The target is Venom allergen 2 from the fire ant genus Solenopsis, and the binder is a 65-residue minibinder.

Target sequence: MKSFVLATCLLGFAQIIYADNKELKIIRKDVAECLRTLPKCGNQPDDPLARVDVWHCAMAKRGVYDNPDPAVIKERSMKMCTKIITDPANVENCKKVASRCVDRETQGPKSNRQKAVNIIGCALRAGVAETTVLARKK

Starting binder, which serves as the first template: SRKEQIEDLYNEILADPEETLAEAREEFDDFATIAPRNPEAQAFFDQKVKEAEEELARREAARAQ

Predicted structure:
């Protein structure tokens, strides 16, 4: 886990403006597995890609929150934008939203898990999930 | 439309020359898990799964020769 995180953040990242097909396959698998294992409770949205718990589970599997340092979470979140979004303008908006949501939601005394959940909630409210290739909306 | 989404997935899967039958089955299953139920597109989905599996089986047979 730590080795994957360091290599992903520092060395192997190509400046590809749109999604890598192999990485998208991995992320789609993680989202599907999270959906299969998470309980559906209360008034959760019918759309799986609108569920905070689903995205939190999937991003946690990718190691986005393994290191609680907000700077590391921000960097890994911004990298995810390039893996799951093809349109360059939507990638840049995703990065701006990720940066803002991390800055906003990592302040104060909440647990690291609650901070991660809140970051995802912030990003979903900003409409980022709809721009991903997983949503396939045009 | 859901049919466009299914066709995009089909094309993405078959665009990878190293795609295996097992990987494709998993990817179609993952899509079906994520995508909201759409009975009007179900027959089209099943058809595309079958077409992809047939093409990948042909590729795997060719590599085994």
């Amino acid at each position: 886990m730590k080795s994957f995180v360091l290599a992903t953040c520092l060395l192997g990242f190509a400046q590809i403006i749109y999604a890598d097909n192999k990485e998208l396959k991995i992320i789609r698998k993680d989202v599907a597995e999270c959906l299969r294992t998470l309980p559906k409770c209360g008034n959760q949205p019918d759309d799986p890609l609108a569920r905070v718990d689903v995205w939190h589970c999937a991003m946690a599997k990718r190691g986005v929150y393994d290191n609680p340092d907000p700077a590391v979470i921000k960097e890994r979140s911004m990298k995810m934008c390039t893996k799951i979004i093809t349109d360059p303008a939507n990638v840049e908006n995703c990065k701006k939203v990720a940066s803002r949501c991390v800055d906003r939601e990592t302040q104060g005394p909440k647990s690291n898990r609650q901070k991660a959940v809140n970051i995802i909630g912030c990003a979903l409210r900003a409409g980022v999930a709809e721009t991903t290739v997983l949503a396939r909306k045009k | 439309s859901r049919k466009e989404q299914i066709e995009d997935l089909y094309n993405e899967i078959l665009a990878d020359p190293e795609e295996t039958l097992a990987e494709a089955r998993e990817e179609f299953d993952d899509f079906a898990t994520i995508a909201p139920r759409n009975p009007e597109a179900q027959a089209f989905f099943d058809q595309k799964v079958k077409e992809a599996e047939e093409e990948l089986a042909r590729r795997e047979a060719a590599r085994a020769q």

All structures and outcomes here are computational predictions judged at the binding interface, not measurements.

## Variant 1: positions 19, 26 and 30

In the template, loop residue E19 forms a salt bridge with the target's K25. On the second helix, E26 pairs with the target's K29 but sits near its E33, while D30 pairs with R36 and packs against R28, K29 and A32. What happens to binding of the target when the binder carries E to I at position 19, E to K at position 26 and D to L at position 30?

Binding probably deteriorates, by a large margin, and the template stays. The prediction gives no reliable placement, so new contacts can't be read. A likely reason is charge: three acids leave a basic surface, and one becomes a lysine.

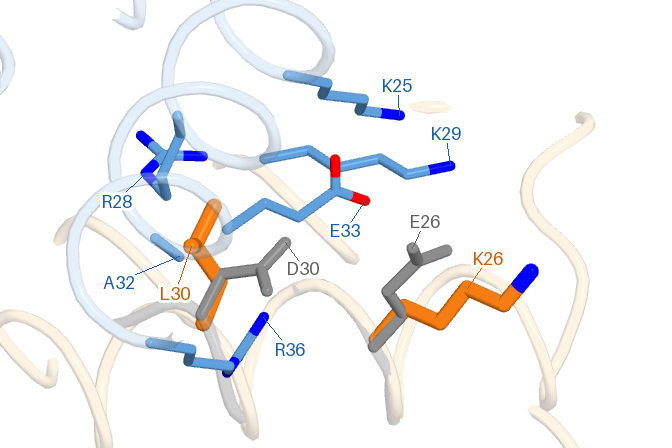
The edits D to L at position 30 and E to K at position 26, laid onto the earlier design's pose near the target's K29 and R36, with old side chains gray, new ones orange and target residues blue. In every panel, a dashed line is a polar contact in that particular model; the description keeps to bonds found in a majority of the models.

## Variant 2: positions 5, 16 and 26

On the first helix, Q5 packs against the target's R136 and hydrogen-bonds to the backbone of A135. Loop residue D16 pairs with K25, and E26 with K29. Is the variant with Q to E at position 5, D to N at position 16 and E to R at position 26 worse at binding the target than the template?

Yes, it is predicted to be much worse, so the template is kept. Again the binder can't be placed with confidence. Arginine facing K29 would put like charges together, which may contribute, though the three edits aren't separated.

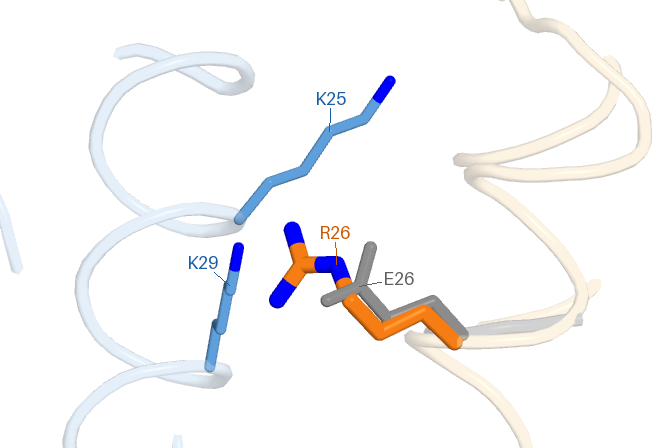
The edit E to R at position 26, laid onto the earlier design's pose beside the target's K25 and K29.

## Variant 3: position 19

E19, in the loop, has one listed partner, a salt bridge with the target's K25. What is the expected binding outcome of E to Y at position 19?

Probably strongly diminished binding; the template is unchanged. No trustworthy pose emerges. Tyrosine is bulky and uncharged, so it can't replace the salt bridge, which may be part of the cause.

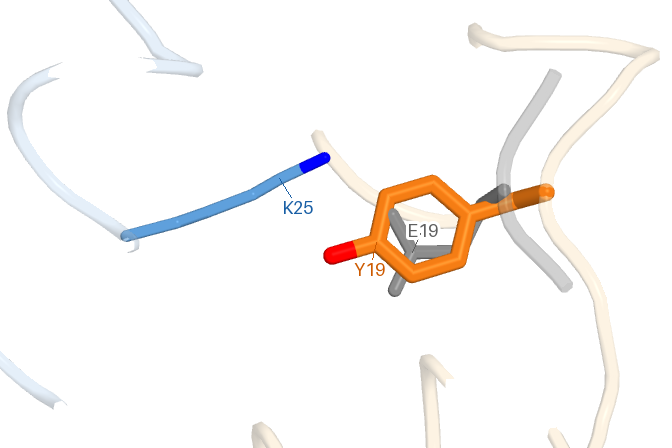
The edit E to Y at position 19, shown with the target's K25.

## Variant 4: positions 16 and 27

Two acids meet the target's K25 here: D16 from the loop, and E27 from the second helix, which also packs against it. Assume D to I at position 16 and E to V at position 27 were introduced. Is binding to the target predicted to drop?

Yes, it is predicted to drop sharply, and the template stands. The variant's position on the target is uncertain. Two nonpolar side chains probably leave K25 without its charge partners, but the shares of the two edits are unknown.

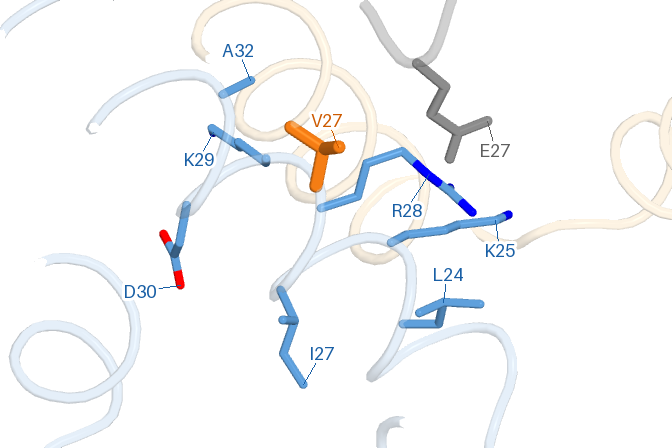
The edit E to V at position 27, laid onto the earlier design's pose near the target's K25, R28 and K29.

## Variant 5: position 30

D30, on the second helix, forms a salt bridge with the target's R36 and packs against R28, K29 and A32. What happens to binding of the target when the binder carries D to Q at position 30?

Binding probably deteriorates, again by a large margin, and the template stays. No dependable contacts can be read. Glutamine is polar but neutral, so the likely cost is the salt bridge.

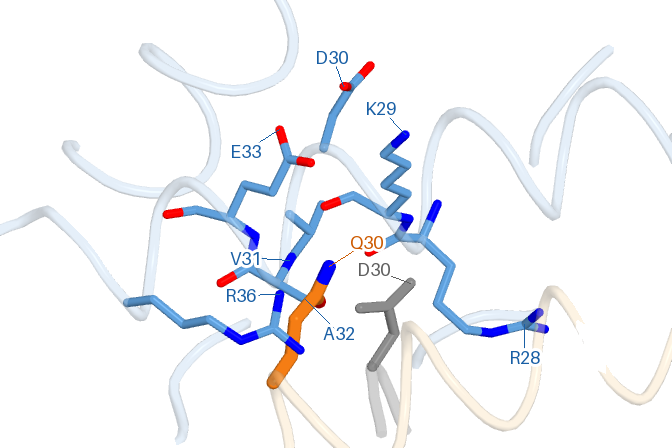
The edit D to Q at position 30, laid onto the earlier design's pose near the target's R28, K29, A32 and R36.

## Variant 6: positions 5, 35 and 37

Q5 packs against the target's R136 and hydrogen-bonds to the backbone of A135. A35 and R37, in the loop after the second helix, have no steady target contact. Is the variant with Q to M at position 5, A to Y at position 35 and R to L at position 37 worse at binding the target than the template?

No, it is predicted to be much better, and all three edits carry forward. M5 still packs against R136, Y35 hydrogen-bonds to the backbone of the target's L134, and L37 touches nothing steadily. E12 loses a salt bridge with R136. The new tyrosine contact may help, but this variant alone can't assign credit.

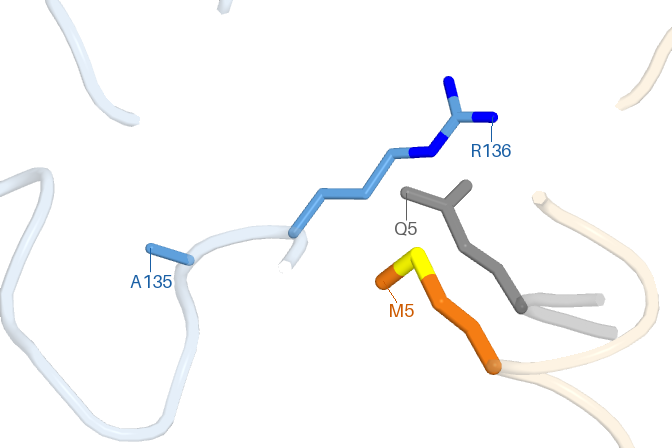
The edit Q to M at position 5, shown with the target's A135 and R136.

## Variant 7: position 9

L9, on the first helix, makes only slight contact with the target's R28. What is the expected binding outcome of L to G at position 9?

Probably far weaker binding; the template holds. The pose is unreliable, and so small a contact doesn't explain so large a loss. Removing a bulky nonpolar side chain may disturb the binder itself.

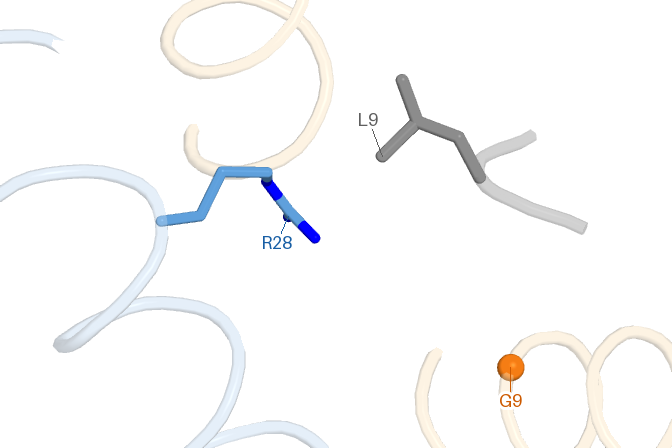
The edit L to G at position 9, laid onto the earlier design's pose near the target's R28.

## Variant 8: position 35

Y35 now hydrogen-bonds to the backbone of the target's L134. Assume Y to A at position 35 were introduced. Is binding to the target predicted to drop?

Yes, a large drop is predicted, so Y35 stays. A35 makes no steady contact, and E26 no longer sits close to the target's E33. Alanine's small nonpolar side chain can't hydrogen-bond, which probably accounts for some of the loss.

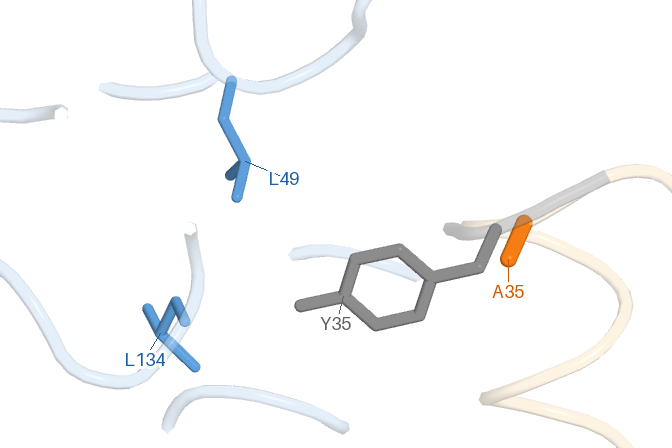
The edit Y to A at position 35, shown with the target's L49 and L134.

## Variant 9: position 15

A15, near the end of the first helix, has no steady target contact. What happens to binding of the target when the binder carries A to S at position 15?

Binding probably improves, and S15 joins the template. The serine only grazes the target's N21. Two polar side chains may suit each other, but a touch this light hardly explains the gain.

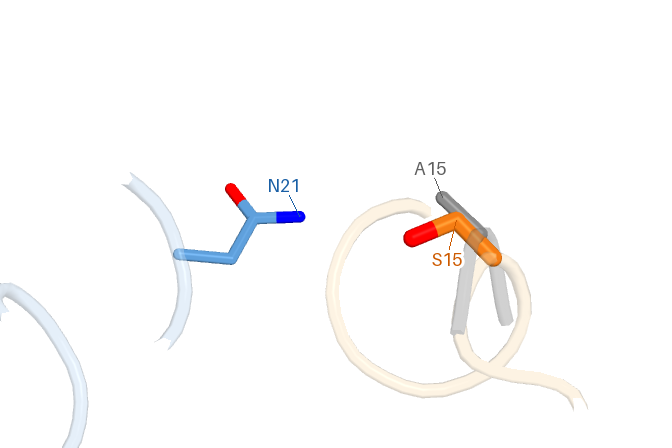
The edit A to S at position 15, shown with the target's N21.

## Variant 10: positions 8 and 35

D8, on the first helix, has no steady target contact, while Y35 hydrogen-bonds to the backbone of L134. Is the variant with D to Q at position 8 and Y to M at position 35 worse at binding the target than the template?

Yes, much worse by prediction, and neither edit is kept. The contacts can't be read. Methionine lacks tyrosine's hydroxyl, so losing that hydrogen bond is a plausible cause, in keeping with the alanine variant.

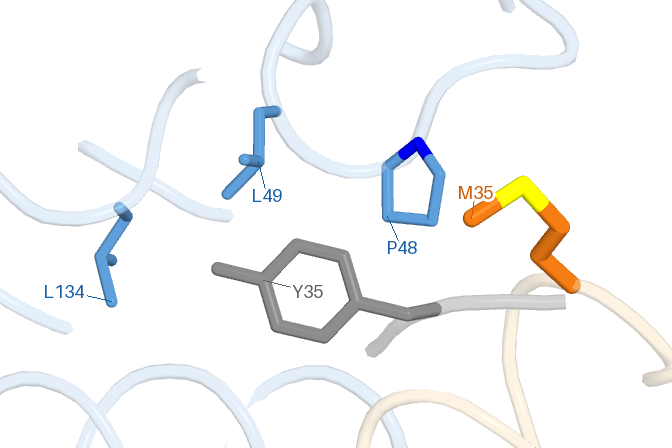
The edit Y to M at position 35, laid onto the earlier design's pose near the target's P48, L49 and L134.

## Variant 11: positions 5, 8 and 34

M5 packs against the target's R136, and D8 has no steady contact. I34, on the second helix, packs against R28, V31, A32, L35 and L49. What is the expected binding outcome of M to F at position 5, D to S at position 8 and I to V at position 34?

Probably greatly diminished binding, and the template remains. No confident placement is available. Valine is smaller than isoleucine and may fill the nonpolar patch less well, but the edits aren't isolated.

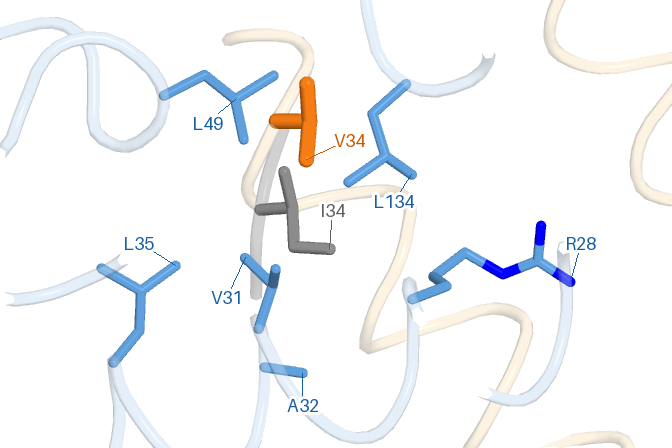
The edit I to V at position 34, laid onto the earlier design's pose near the target's V31, A32, L35 and L49.

## Variant 12: positions 1, 5 and 27

S1 has no steady target contact, M5 packs against R136, and E27 packs against K25 and forms a salt bridge with it. Assume S to Y at position 1, M to E at position 5 and E to D at position 27 were introduced. Is binding to the target predicted to drop?

Yes, it is predicted to drop, plainly but less drastically than in many variants, and the template stays. Y1 touches nothing steadily, E5 only brushes K137, and D27 keeps both contacts with K25. Elsewhere, D8 gains a salt bridge with K137, and Y35 packs against R136. Losing methionine's packing may outweigh these gains.

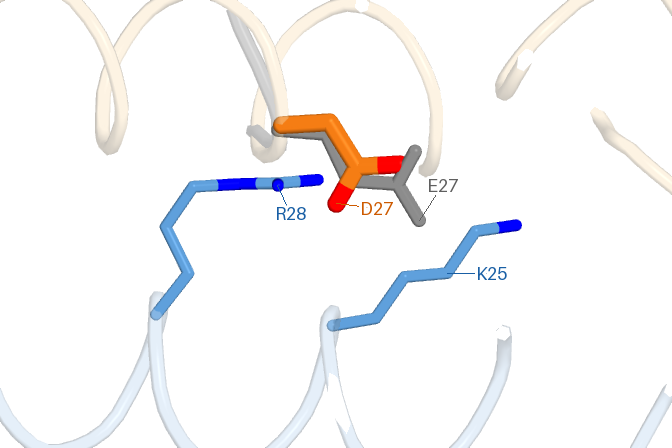
The edit E to D at position 27, shown with the target's K25 and R28.

## Variant 13: positions 2 and 12

On the first helix, R2 lies near the like-charged R136 of the target. E12 packs against N21, L24 and K25 and forms a salt bridge with R28. What happens to binding of the target when the binder carries R to K at position 2 and E to N at position 12?

Binding probably improves, and both edits carry forward. K2 remains near R136 but now packs against it, while N12 packs against N21 and hydrogen-bonds to it. Around K137, S1 gains a backbone-to-backbone hydrogen bond, E4 packs, and D8 forms a salt bridge. These gains may repay the lost R28 salt bridge; neither edit can be credited alone.

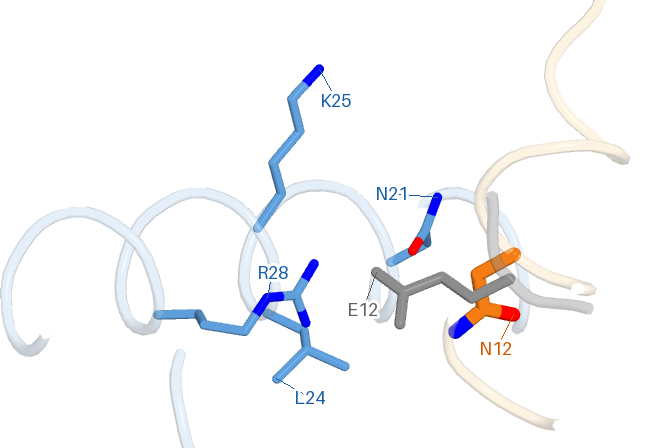
The edit E to N at position 12, shown with the target's N21, L24, K25 and R28.

## Variant 14: position 34

I34 packs against the target's R28, V31, A32, L35 and L49. Is the variant with I to S at position 34 worse at binding the target than the template?

Yes, it is predicted to be far worse, so I34 stays. The pose can't be trusted. Serine is small and polar, probably a poor match for this largely nonpolar patch.

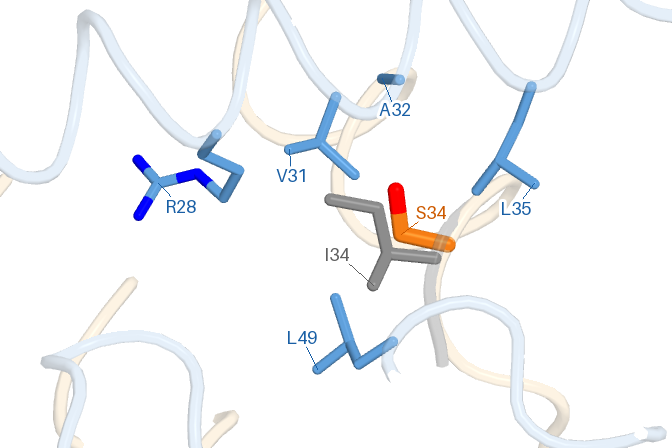
The edit I to S at position 34, laid onto the earlier design's pose near the target's V31, A32, L35 and L49.

## Variant 15: positions 27 and 35

E27 packs against the target's K25 and forms salt bridges with K25 and R28. Y35 hydrogen-bonds to the backbone of L134. What is the expected binding outcome of E to Q at position 27 and Y to M at position 35?

Probably much poorer binding; the template is unchanged. Where the variant would sit is unclear. Neutral glutamine can't form salt bridges and methionine has no hydroxyl, so either edit could contribute.

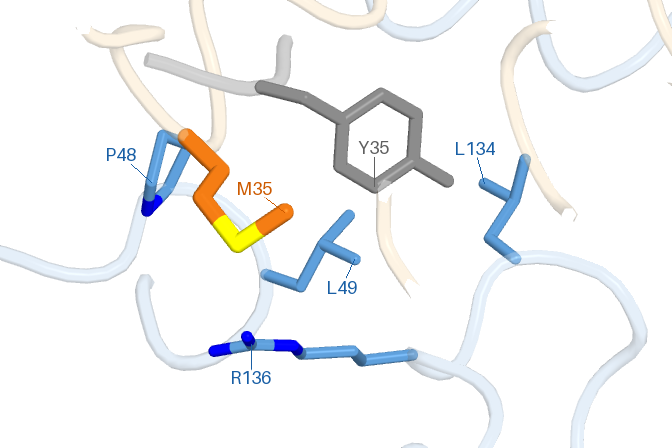
The edit Y to M at position 35, laid onto the earlier design's pose near the target's L49, L134 and R136.

## Variant 16: positions 5, 30 and 35

M5 packs against the target's R136 and K137. D30 packs against K29 and A32 and pairs with R36, and Y35 hydrogen-bonds to the backbone of L134. Assume M to Q at position 5, D to N at position 30 and Y to A at position 35 were introduced. Is binding to the target predicted to drop?

Yes, steeply, and the template stays. Q5 keeps only R136. N30 packs against R28, K29 and A32 but has a hydrogen bond to R36 instead of a salt bridge, and A35 has no steady contact. S1, E4 and D8 all lose their contacts with K137. The lost tyrosine probably matters, since alanine alone at 35 also did badly.

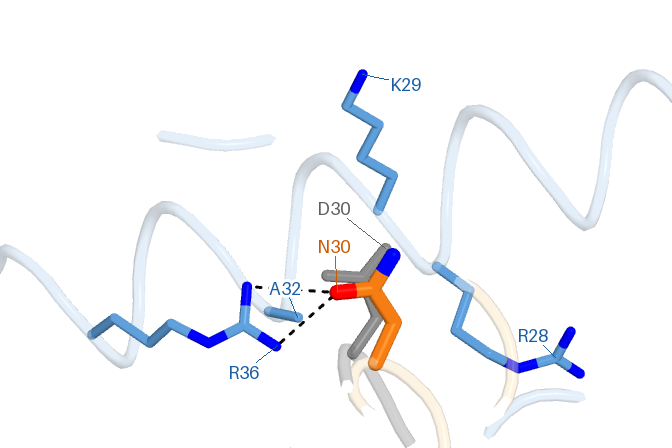
The edit D to N at position 30, shown with the target's R28, K29, A32 and R36.

## Variant 17: position 1

S1, at the binder's start, shares a backbone-to-backbone hydrogen bond with the target's K137. What happens to binding of the target when the binder carries S to G at position 1?

Binding probably stays level, and the template keeps its serine. G1 lightly touches K137 and K138. Y35 gains packing against R136, while N12 stops packing against N21. These small changes may roughly cancel.

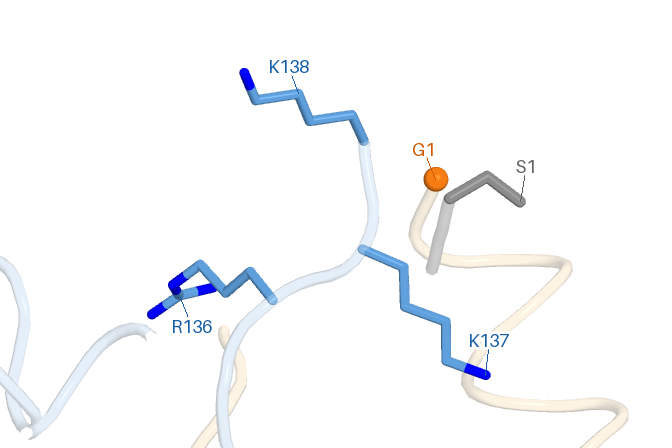
The edit S to G at position 1, shown with the target's R136, K137 and K138.

## Variant 18: positions 27, 30 and 34

All three residues lie on the second helix. E27 pairs with the target's K25 and R28, D30 pairs with R36 and packs against K29 and A32, and I34 packs against R28, V31, A32, L35 and L49. Is the variant with E to D at position 27, D to I at position 30 and I to W at position 34 worse at binding the target than the template?

Yes, far worse by prediction, so the template stands. No reliable contacts can be read. Isoleucine can't pair with R36, and tryptophan may be too large for its site, but the edits aren't separated.

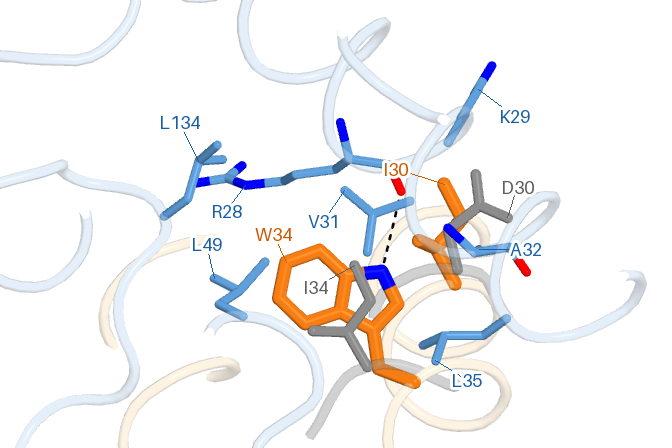
The edits I to W at position 34 and D to I at position 30, shown with the target's R28, A32, R36-side helix residue L35, and L49.

## The best design

The template after variant 13 is the overall best, predicted to bind far better than the starting binder. It carries K2, M5, N12, S15, Y35 and L37.

Final binder: SKKEMIEDLYNNILSDPEETLAEAREEFDDFATIYPLNPEAQAFFDQKVKEAEEELARREAARAQ

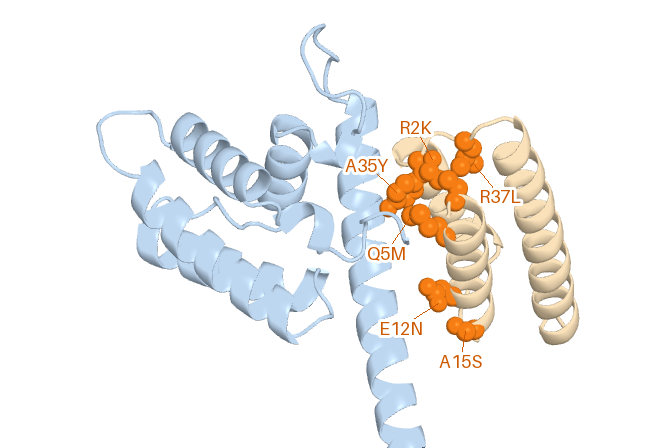
The whole final complex, with the target pale blue, the binder pale orange and the side chains that differ from the start as orange spheres.

## What this target wants from a binder

The predictions favor acids on the second helix against the target's basic surface. D30 is the clearest case: glutamine alone costs a great deal, and every other replacement fails in company. E26 and E27 also look worth keeping, though their edits never came alone. Aspartate at 27 can hold K25, yet both variants carrying it do worse. In the loop, tyrosine at 19 is costly; D16 is less certain, and neither residue has a steady contact in the final design.

Position 34 wants a nonpolar side chain of about isoleucine's size. Serine alone is clearly poor, while valine and tryptophan fail only alongside other edits. Position 35 wants tyrosine, whose side chain reaches the backbone of L134; alanine fails alone, and methionine fails in combinations.

On the first helix, methionine at 5 suits packing against R136 and K137, though no variant isolates it. Asparagine at 12 works beside N21, tested only together with K2. Serine at 15 helps by itself, for reasons the contacts leave open. Position 1 tolerates glycine, while position 9 should keep its leucine.

Above all, avoid placing basic side chains against K29, trading the acid at 30 for a neutral residue, or putting a small polar one at 34.